Interviewer: The target is a peptidase from Desulforhabdus amnigena, and the site is mostly loops, with a few helical residues.

The target's sequence is MSTFWSRSIFATMQGTIWLYFTADVEHPVVELLESRLAGFFPCTVRLGEQIGLPKNAFVPSRGQYRASLVLQRLRELGPSGDFRLAIIGADLFEAGLNFVFGQADVLHRCAVISLKRLHMEYPGRPLTRGVFCHRVLTEAVHEIGHLAGLGHCPDPTCVMHFSNSLIDTDRKGPGFCKNCRSLFYKP

The starting design, a 69-residue minibinder, is MTQEEKEDRAAMALVVEEFTLEEYVRQAEFSIRQYARELGPEGRRAAAEYHRRDLKLFLEVREEERRKQ

A model of the two together, with the target as the first chain:
Amino acid sequence: MSTFWSRSIFATMQGTIWLYFTADVEHPVVELLESRLAGFFPCTVRLGEQIGLPKNAFVPSRGQYRASLVLQRLRELGPSGDFRLAIIGADLFEAGLNFVFGQADVLHRCAVISLKRLHMEYPGRPLTRGVFCHRVLTEAVHEIGHLAGLGHCPDPTCVMHFSNSLIDTDRKGPGFCKNCRSLFYKP
Amino acid sequence: MTQEEKEDRAAMALVVEEFTLEEYVRQAEFSIRQYARELGPEGRRAAAEYHRRDLKLFLEVREEERRKQ
Repeated sequence: MSTFWSRSIFATMQGTIWLYFTADVEHPVVELLESRLAGFFPCTVRLGEQIGLPKNAFVPSRGQYRASLVLQRLRELGPSGDFRLAIIGADLFEAGLNFVFGQADVLHRCAVISLKRLHMEYPGRPLTRGVFCHRVLTEAVHEIGHLAGLGHCPDPTCVMHFSNSLIDTDRKGPGFCKNCRSLFYKP
Repeated sequence: MTQEEKEDRAAMALVVEEFTLEEYVRQAEFSIRQYARELGPEGRRAAAEYHRRDLKLFLEVREEERRKQ
């Protein structure tokens, strides 16, 4: 028996995305996300208060914060019915991985992304503002896509493709593939 | 070698500096499990094929970087 209560992602996204930044995030990133995220989602984007990171999430031997513990703190921010995205300058990891670019807590409608590893450059890909902004937008859209109900996409050019490293992020960019995009527009 | 291939190899040199082989395989396995959970056997197959090609590039670049040292 099929479900009677199927809901479109479009209906799920009706609301507000609250953006929270740690102090070390530069102003152009704040402007980028505030101005551009609404182009990817049918929602309002608003700035929340500046945040700090929980001390107990930091693991000194790694020089990194554990993403799941950061998310536990973020649950307490803003209206629980809205999406909340934190953008931090510090590095993130989760158990079993060297690092993560971000993580979503779908149940509690909050996510975090780290800018730390998005500053890297290599021959043929100098770190221009355009490249950096493209990376930031890619990771932000990816995590919000999870909050909106999307899983990972096997198309390596789709924003919902899983990124192990920066090469994966640069291959995919912030755009949804046709299949994932269609999920937003099925009533 | 195309410009895109040159960029991929240059990017992979950065990845080789960040990961041991074991660590990079572990991350690939995590990804494959995620796709299997979300999309079933076809998701597992697609992710495995992507990571097989990506790990091949990792190994090639890792060997190239070893020869420079």

What kind of evidence do we have?

Designer: All structures and outcomes here are computed predictions, with no experiment to confirm them.

Interviewer: The first step puts proline in place of Ala11, which sits in binder helix 1 against target Tyr122 and Ile167. What happens?

Designer: Predicted affinity is lower. The pose shifts and the proline finds no steady contact, probably because it distorts the helix. The starting design stays.

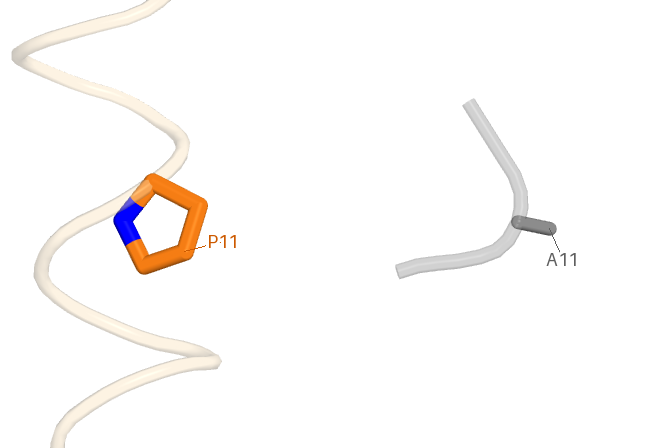
Proline (orange) in place of Ala11 (gray), with the old binder laid onto the new pose; target residues, otherwise blue, are too distant to appear. Only one of the repeated predictions is pictured each time, with dashes for its possible hydrogen bonds; only those that persist from model to model count as bonds in the text.

Interviewer: What about tyrosine in place of Arg26, in helix 2, resting on target Gly96?

Designer: Predicted affinity is about the same, so arginine stays. The ring also reaches target Leu97, but binder Gln27 loses a hydrogen bond to the target's Asn98 backbone, perhaps cancelling the gain.

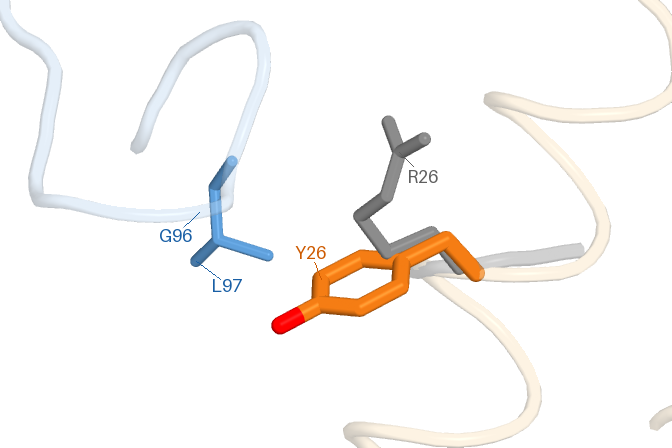
Tyrosine in place of Arg26, with target Gly96 and Leu97.

Interviewer: Next come aspartate in place of Glu38, which touches target Gly151 and hydrogen-bonds to His152, and tyrosine in place of His51, in helix 3, which grazes target Asn164.

Designer: This version is more likely to bind, by the model, and becomes the best design so far. Asp38 keeps the bonds to His152. Binder Tyr51 and Ser31 now hydrogen-bond to Asn164, while Gln27 releases its backbone. Those new bonds may help, though this step cannot separate the changes.

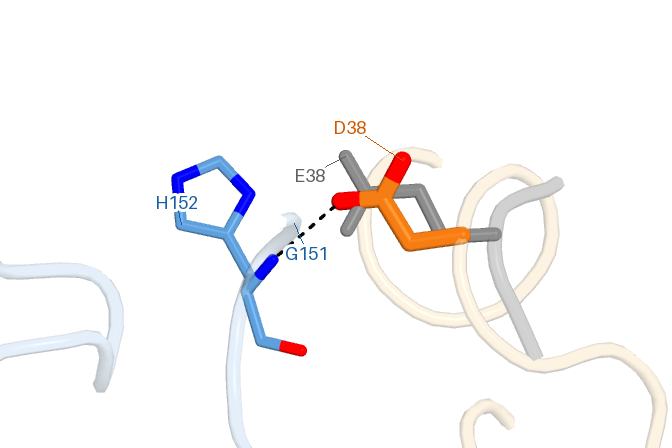
Aspartate in place of Glu38, with target Gly151 and His152.

Interviewer: And leucine in place of Glu7, which lies against target Gly124 and forms a salt bridge with Arg125?

Designer: Predicted affinity is higher, and leucine carries forward. It keeps the Gly124 contact without the salt bridge, suggesting that a nonpolar side chain suits this loop.

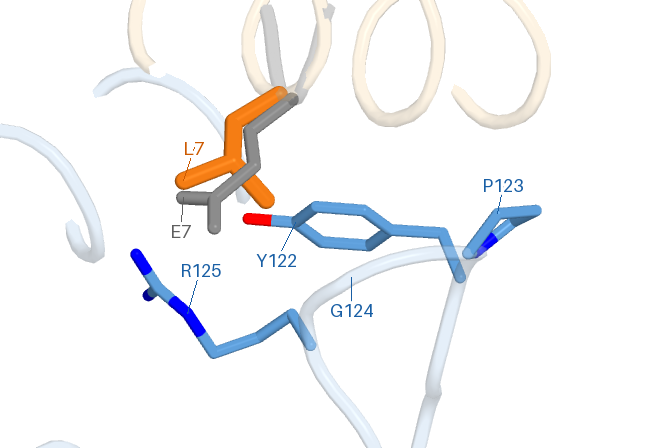
Leucine in place of Glu7, with target Tyr122 through Arg125.

Interviewer: Now serine in place of both Arg26 and Leu57, which only brush target Gly96 and Arg171, respectively.

Designer: The model makes this far less likely to bind, so neither is kept. The serines make no steady contact, binder Glu18 leaves target Phe99, and Tyr51 loses its bond to target Asn164. Serine's weak preference for helices may unsettle the fold.

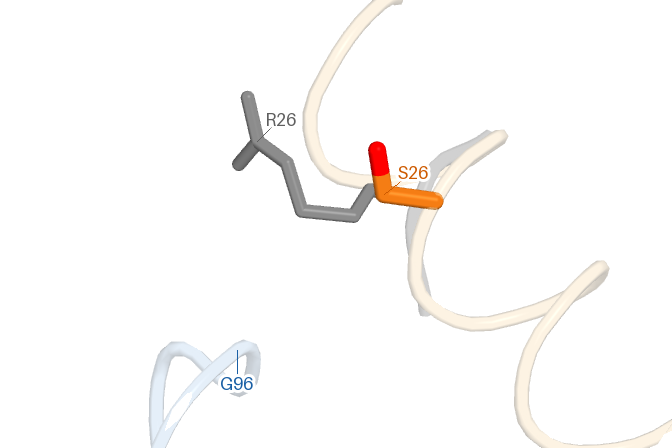
Serine in place of Arg26, with target Gly96.

Interviewer: How does methionine fare in place of Phe19, the binder loop residue against target Asn98 and Phe99?

Designer: It lowers predicted affinity and is dropped. Methionine touches only Phe99, and binder Glu18 loses its backbone hydrogen bond to Asn98. A rigid ring probably seats this loop better.

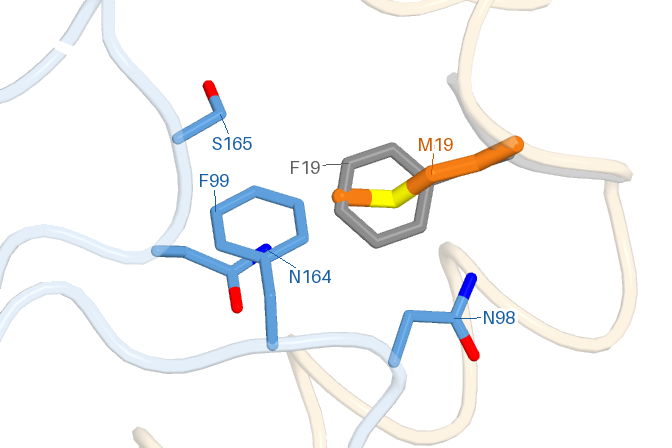
Methionine in place of Phe19, with target Asn98, Phe99, Asn164 and Ser165.

Interviewer: The next step puts methionine in place of both Ala10 and Glu18, tryptophan in place of Phe19, and threonine in place of Asp38. On the target, the alanine touches Tyr122 and Pro123, the glutamate pairs with Arg117, the phenylalanine meets Asn98 and Phe99, and the aspartate bonds to His152.

Designer: Predicted affinity is far lower, and all are discarded. The model cannot place the binder reliably, so contacts cannot identify the cause.

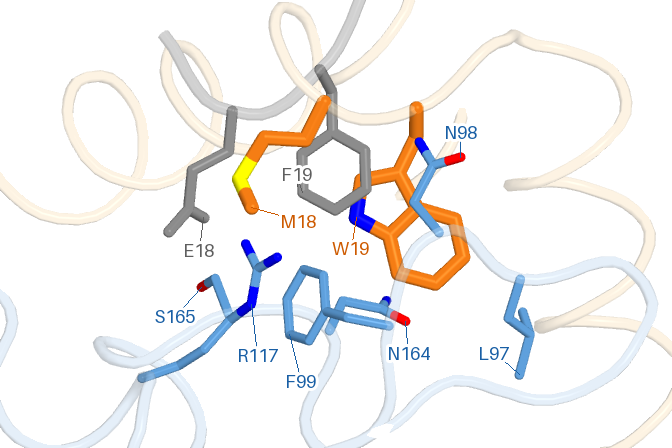
Methionine in place of Glu18 and tryptophan in place of Phe19, with target residues including Asn98, Phe99 and Arg117.

Interviewer: What of arginine in place of Ala10, against target Tyr122 and Pro123, with tryptophan in place of Leu57, just reaching target Arg171?

Designer: The pair is much less likely to bind, by the model, and is set aside. Arg10 retains only Pro123, and Trp57 has no steady partner. Binder Arg53 also approaches target Arg171, so repulsion may contribute.

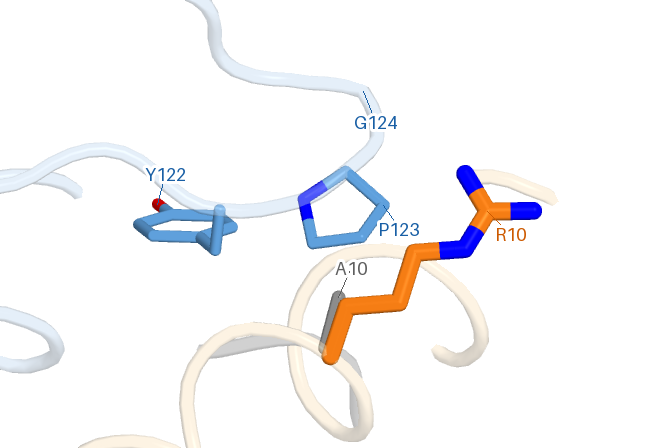
Arginine in place of Ala10, with target Tyr122, Pro123 and Gly124.

Interviewer: Then proline in place of Asp8, which touches target Ile167 and pairs with Arg171, and serine in place of Asp38, which bonds to target His152?

Designer: Predicted affinity falls sharply, so both aspartates stay. The replacements only skim those partners, losing the salt bridge and hydrogen bonds. Either loss could matter, as could proline's strain on helix 1.

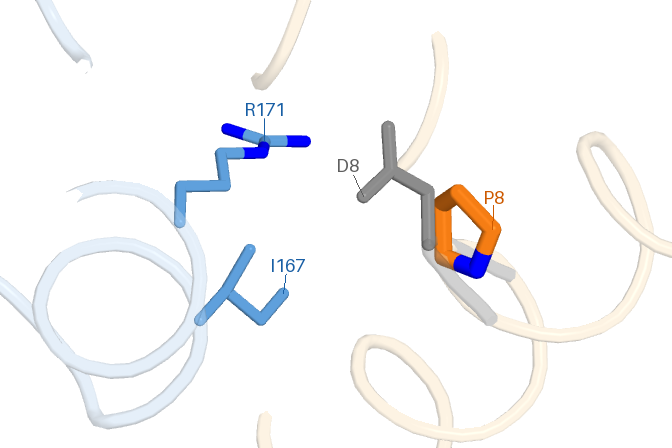
Proline in place of Asp8, with target Ile167 and Arg171.

Interviewer: And arginine in place of Met12, which lightly touches target Ile167?

Designer: By the model, binding is far less likely, and methionine stays. No dependable arrangement emerges. A positive charge near target Arg171 might be unwelcome, but that is conjecture.

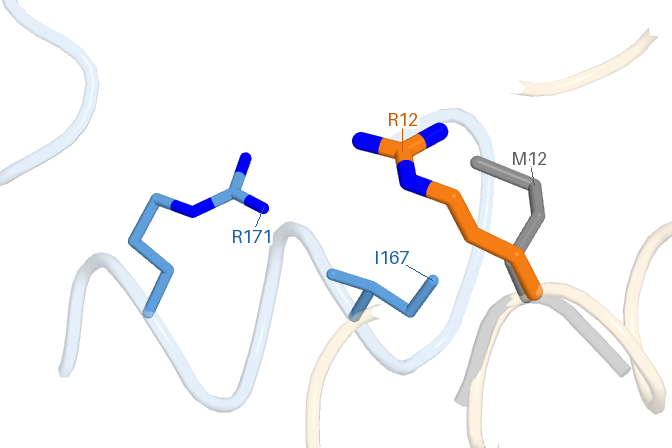
Arginine in place of Met12, with target Ile167 and Arg171.

Interviewer: Now isoleucine in place of Leu14, leucine in place of both Gln34 and Asp38, and arginine in place of Asp54. Leu14 touches target Met120, Gln34 grazes target His152, Asp38 bonds to it, and Asp54 pairs with target Arg171 near Asp168.

Designer: Predicted affinity is much lower, and none is retained. The binder's placement is uncertain. Reversing the charge beside Arg171 and removing a polar partner for His152 are both plausible causes.

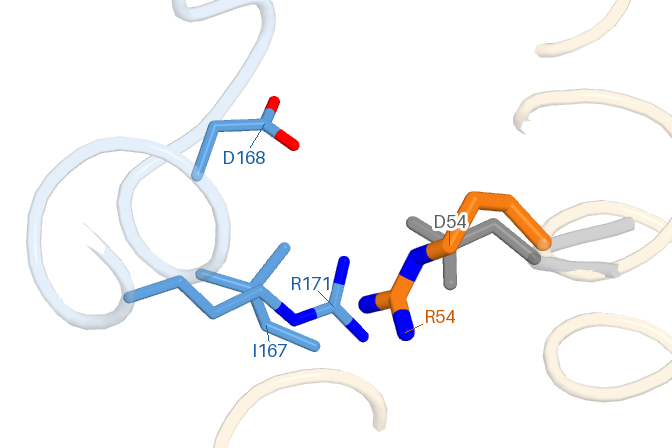
Arginine in place of Asp54, laid onto the earlier design's pose, with target Ile167, Asp168 and Arg171.

Interviewer: Next are isoleucine in place of Leu7, leucine in place of both Phe19 and Gln34, and histidine in place of Tyr35. The first three meet target Gly124, Asn98 with Phe99, and His152, respectively. Tyr35 lies across target His152, Cys153, Pro154 and Phe162, bonding to the Cys153 and Phe162 backbones.

Designer: This is far less likely to bind, by the model, and is dropped. Ile7 adds target Tyr122, and Leu34 settles against His152 and Phe162, but Leu19 loses Phe99 and His35 keeps only its packing against Phe162. Histidine probably lacks the reach for tyrosine's backbone bonds, though its effect is not isolated.

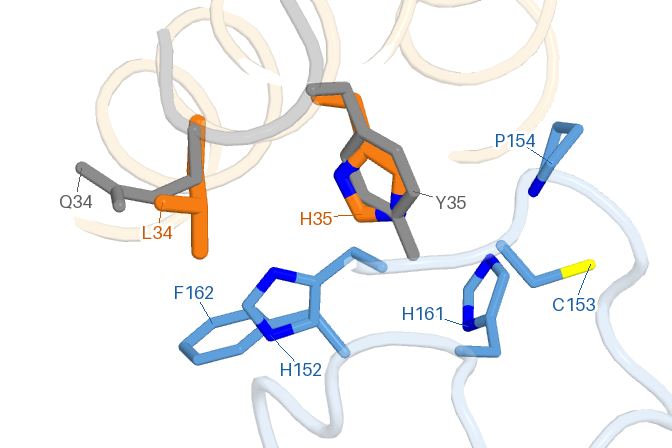
Histidine in place of Tyr35 and leucine in place of Gln34, with target residues including His152, Cys153 and Phe162.

Interviewer: What about arginine in place of Gln27, which touches target Leu97 and bonds to the Asn98 backbone?

Designer: Predicted affinity hardly moves, so glutamine stays. Arginine hydrogen-bonds to target Asn98, Phe99 and Asn164, but binder Glu18 and Glu23 lose their bonds to Asn98. It looks like an even trade.

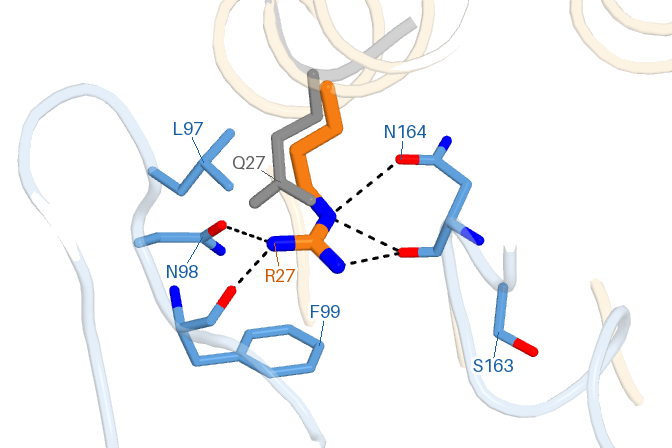
Arginine in place of Gln27, with target Leu97, Asn98, Phe99, Ser163 and Asn164.

Interviewer: And histidine back in place of Tyr51, which bonds to target Asn164?

Designer: Predicted affinity is far lower, so tyrosine remains. Histidine scarcely reaches Asn164, and binder Ser31 loses its bond there too. This single reversal suggests that hydrogen bonding around Asn164 matters.

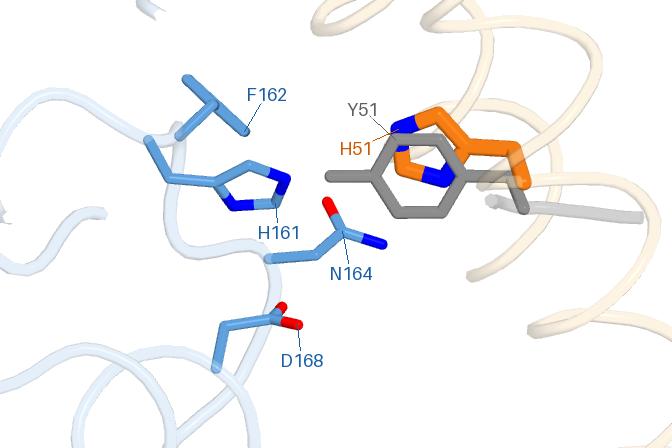
Histidine in place of Tyr51, with target His161, Phe162, Asn164 and Asp168.

Interviewer: Now glutamine in place of Glu17, leucine in place of Ala28, glutamate in place of Asp38, and asparagine in place of Tyr51. Glu17 has no steady partner, Ala28 grazes target Asn164, Tyr51 bonds to it, and Asp38 bonds to target His152.

Designer: Together they raise predicted affinity, giving a new best design so far. Gln17 remains free, and Glu38 adds packing to the His152 bonds. Leu28 presses against Asn164, while Asn51 and Gln27 bond to it, the latter leaving target Leu97 and Asn98. Enclosing Asn164 may help, but no single change can take the credit.

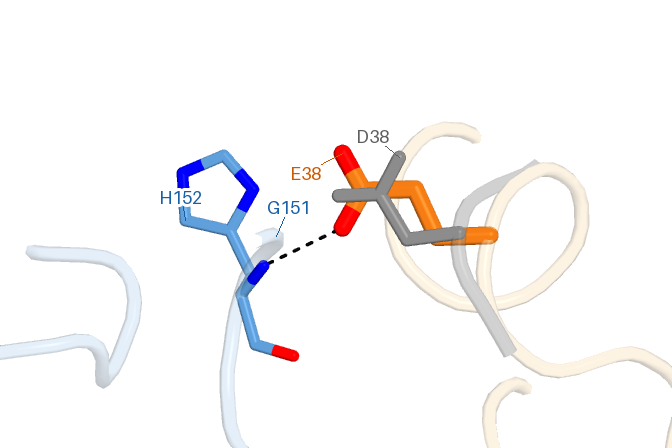
Glutamate in place of Asp38, with target Gly151 and His152.

Interviewer: What about methionine in place of Asp8, which meets target Ile167 and Arg171, and threonine in place of Phe19, against target Asn98 and Phe99?

Designer: Binding is less likely, by the model, and neither is kept. Met8 only brushes its partners, and Thr19 hardly reaches Asn98. Losing the salt bridge, the ring or both probably explains it.

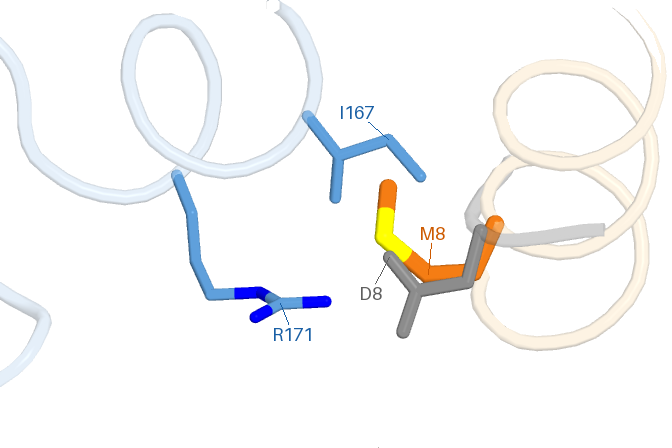
Methionine in place of Asp8, with target Ile167 and Arg171.

Interviewer: Which design is best overall?

Designer: The one carrying Leu7, Gln17, Leu28 and Asn51, with Glu38 restored. Its predicted affinity is far higher than the starting design's, and its interface is confidently modelled.

Its sequence is MTQEEKLDRAAMALVVQEFTLEEYVRQLEFSIRQYARELGPEGRRAAAEYNRRDLKLFLEVREEERRKQ

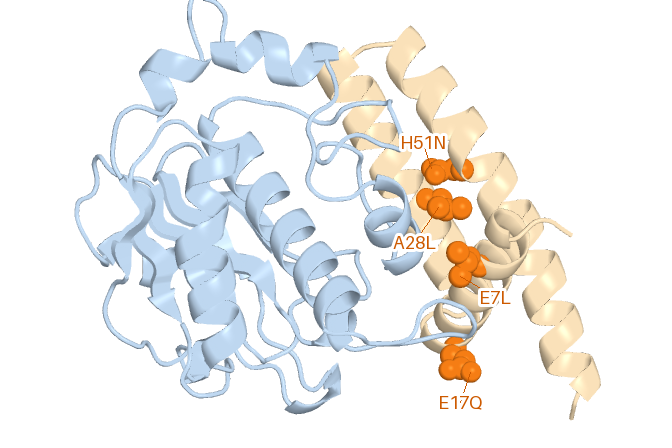
The final complex, with the target pale blue, the binder pale orange, and side chains that differ from the start as orange spheres.

Interviewer: So what does this target want from a binder?

Designer: Along helix 1 and the following loop, the predictions favor leucine at position 7 against the target's Gly124 loop, alanine at 11, and phenylalanine at 19 against target Asn98 and Phe99. Target Asn164 appears to want hydrogen-bond partners, including tyrosine or asparagine at binder position 51.

Less directly, from combined changes, they favor tyrosine at 35 reaching the target's backbone, an acidic side chain at 38 for target His152, and aspartates at 8 and 54 for target Arg171. Binder Phe30 and Tyr50 also line the interface but remain untested. The predictions argue against proline in helix 1, positive charges near Arg171, and replacing lightly contacting helix residues on the assumption that they are expendable.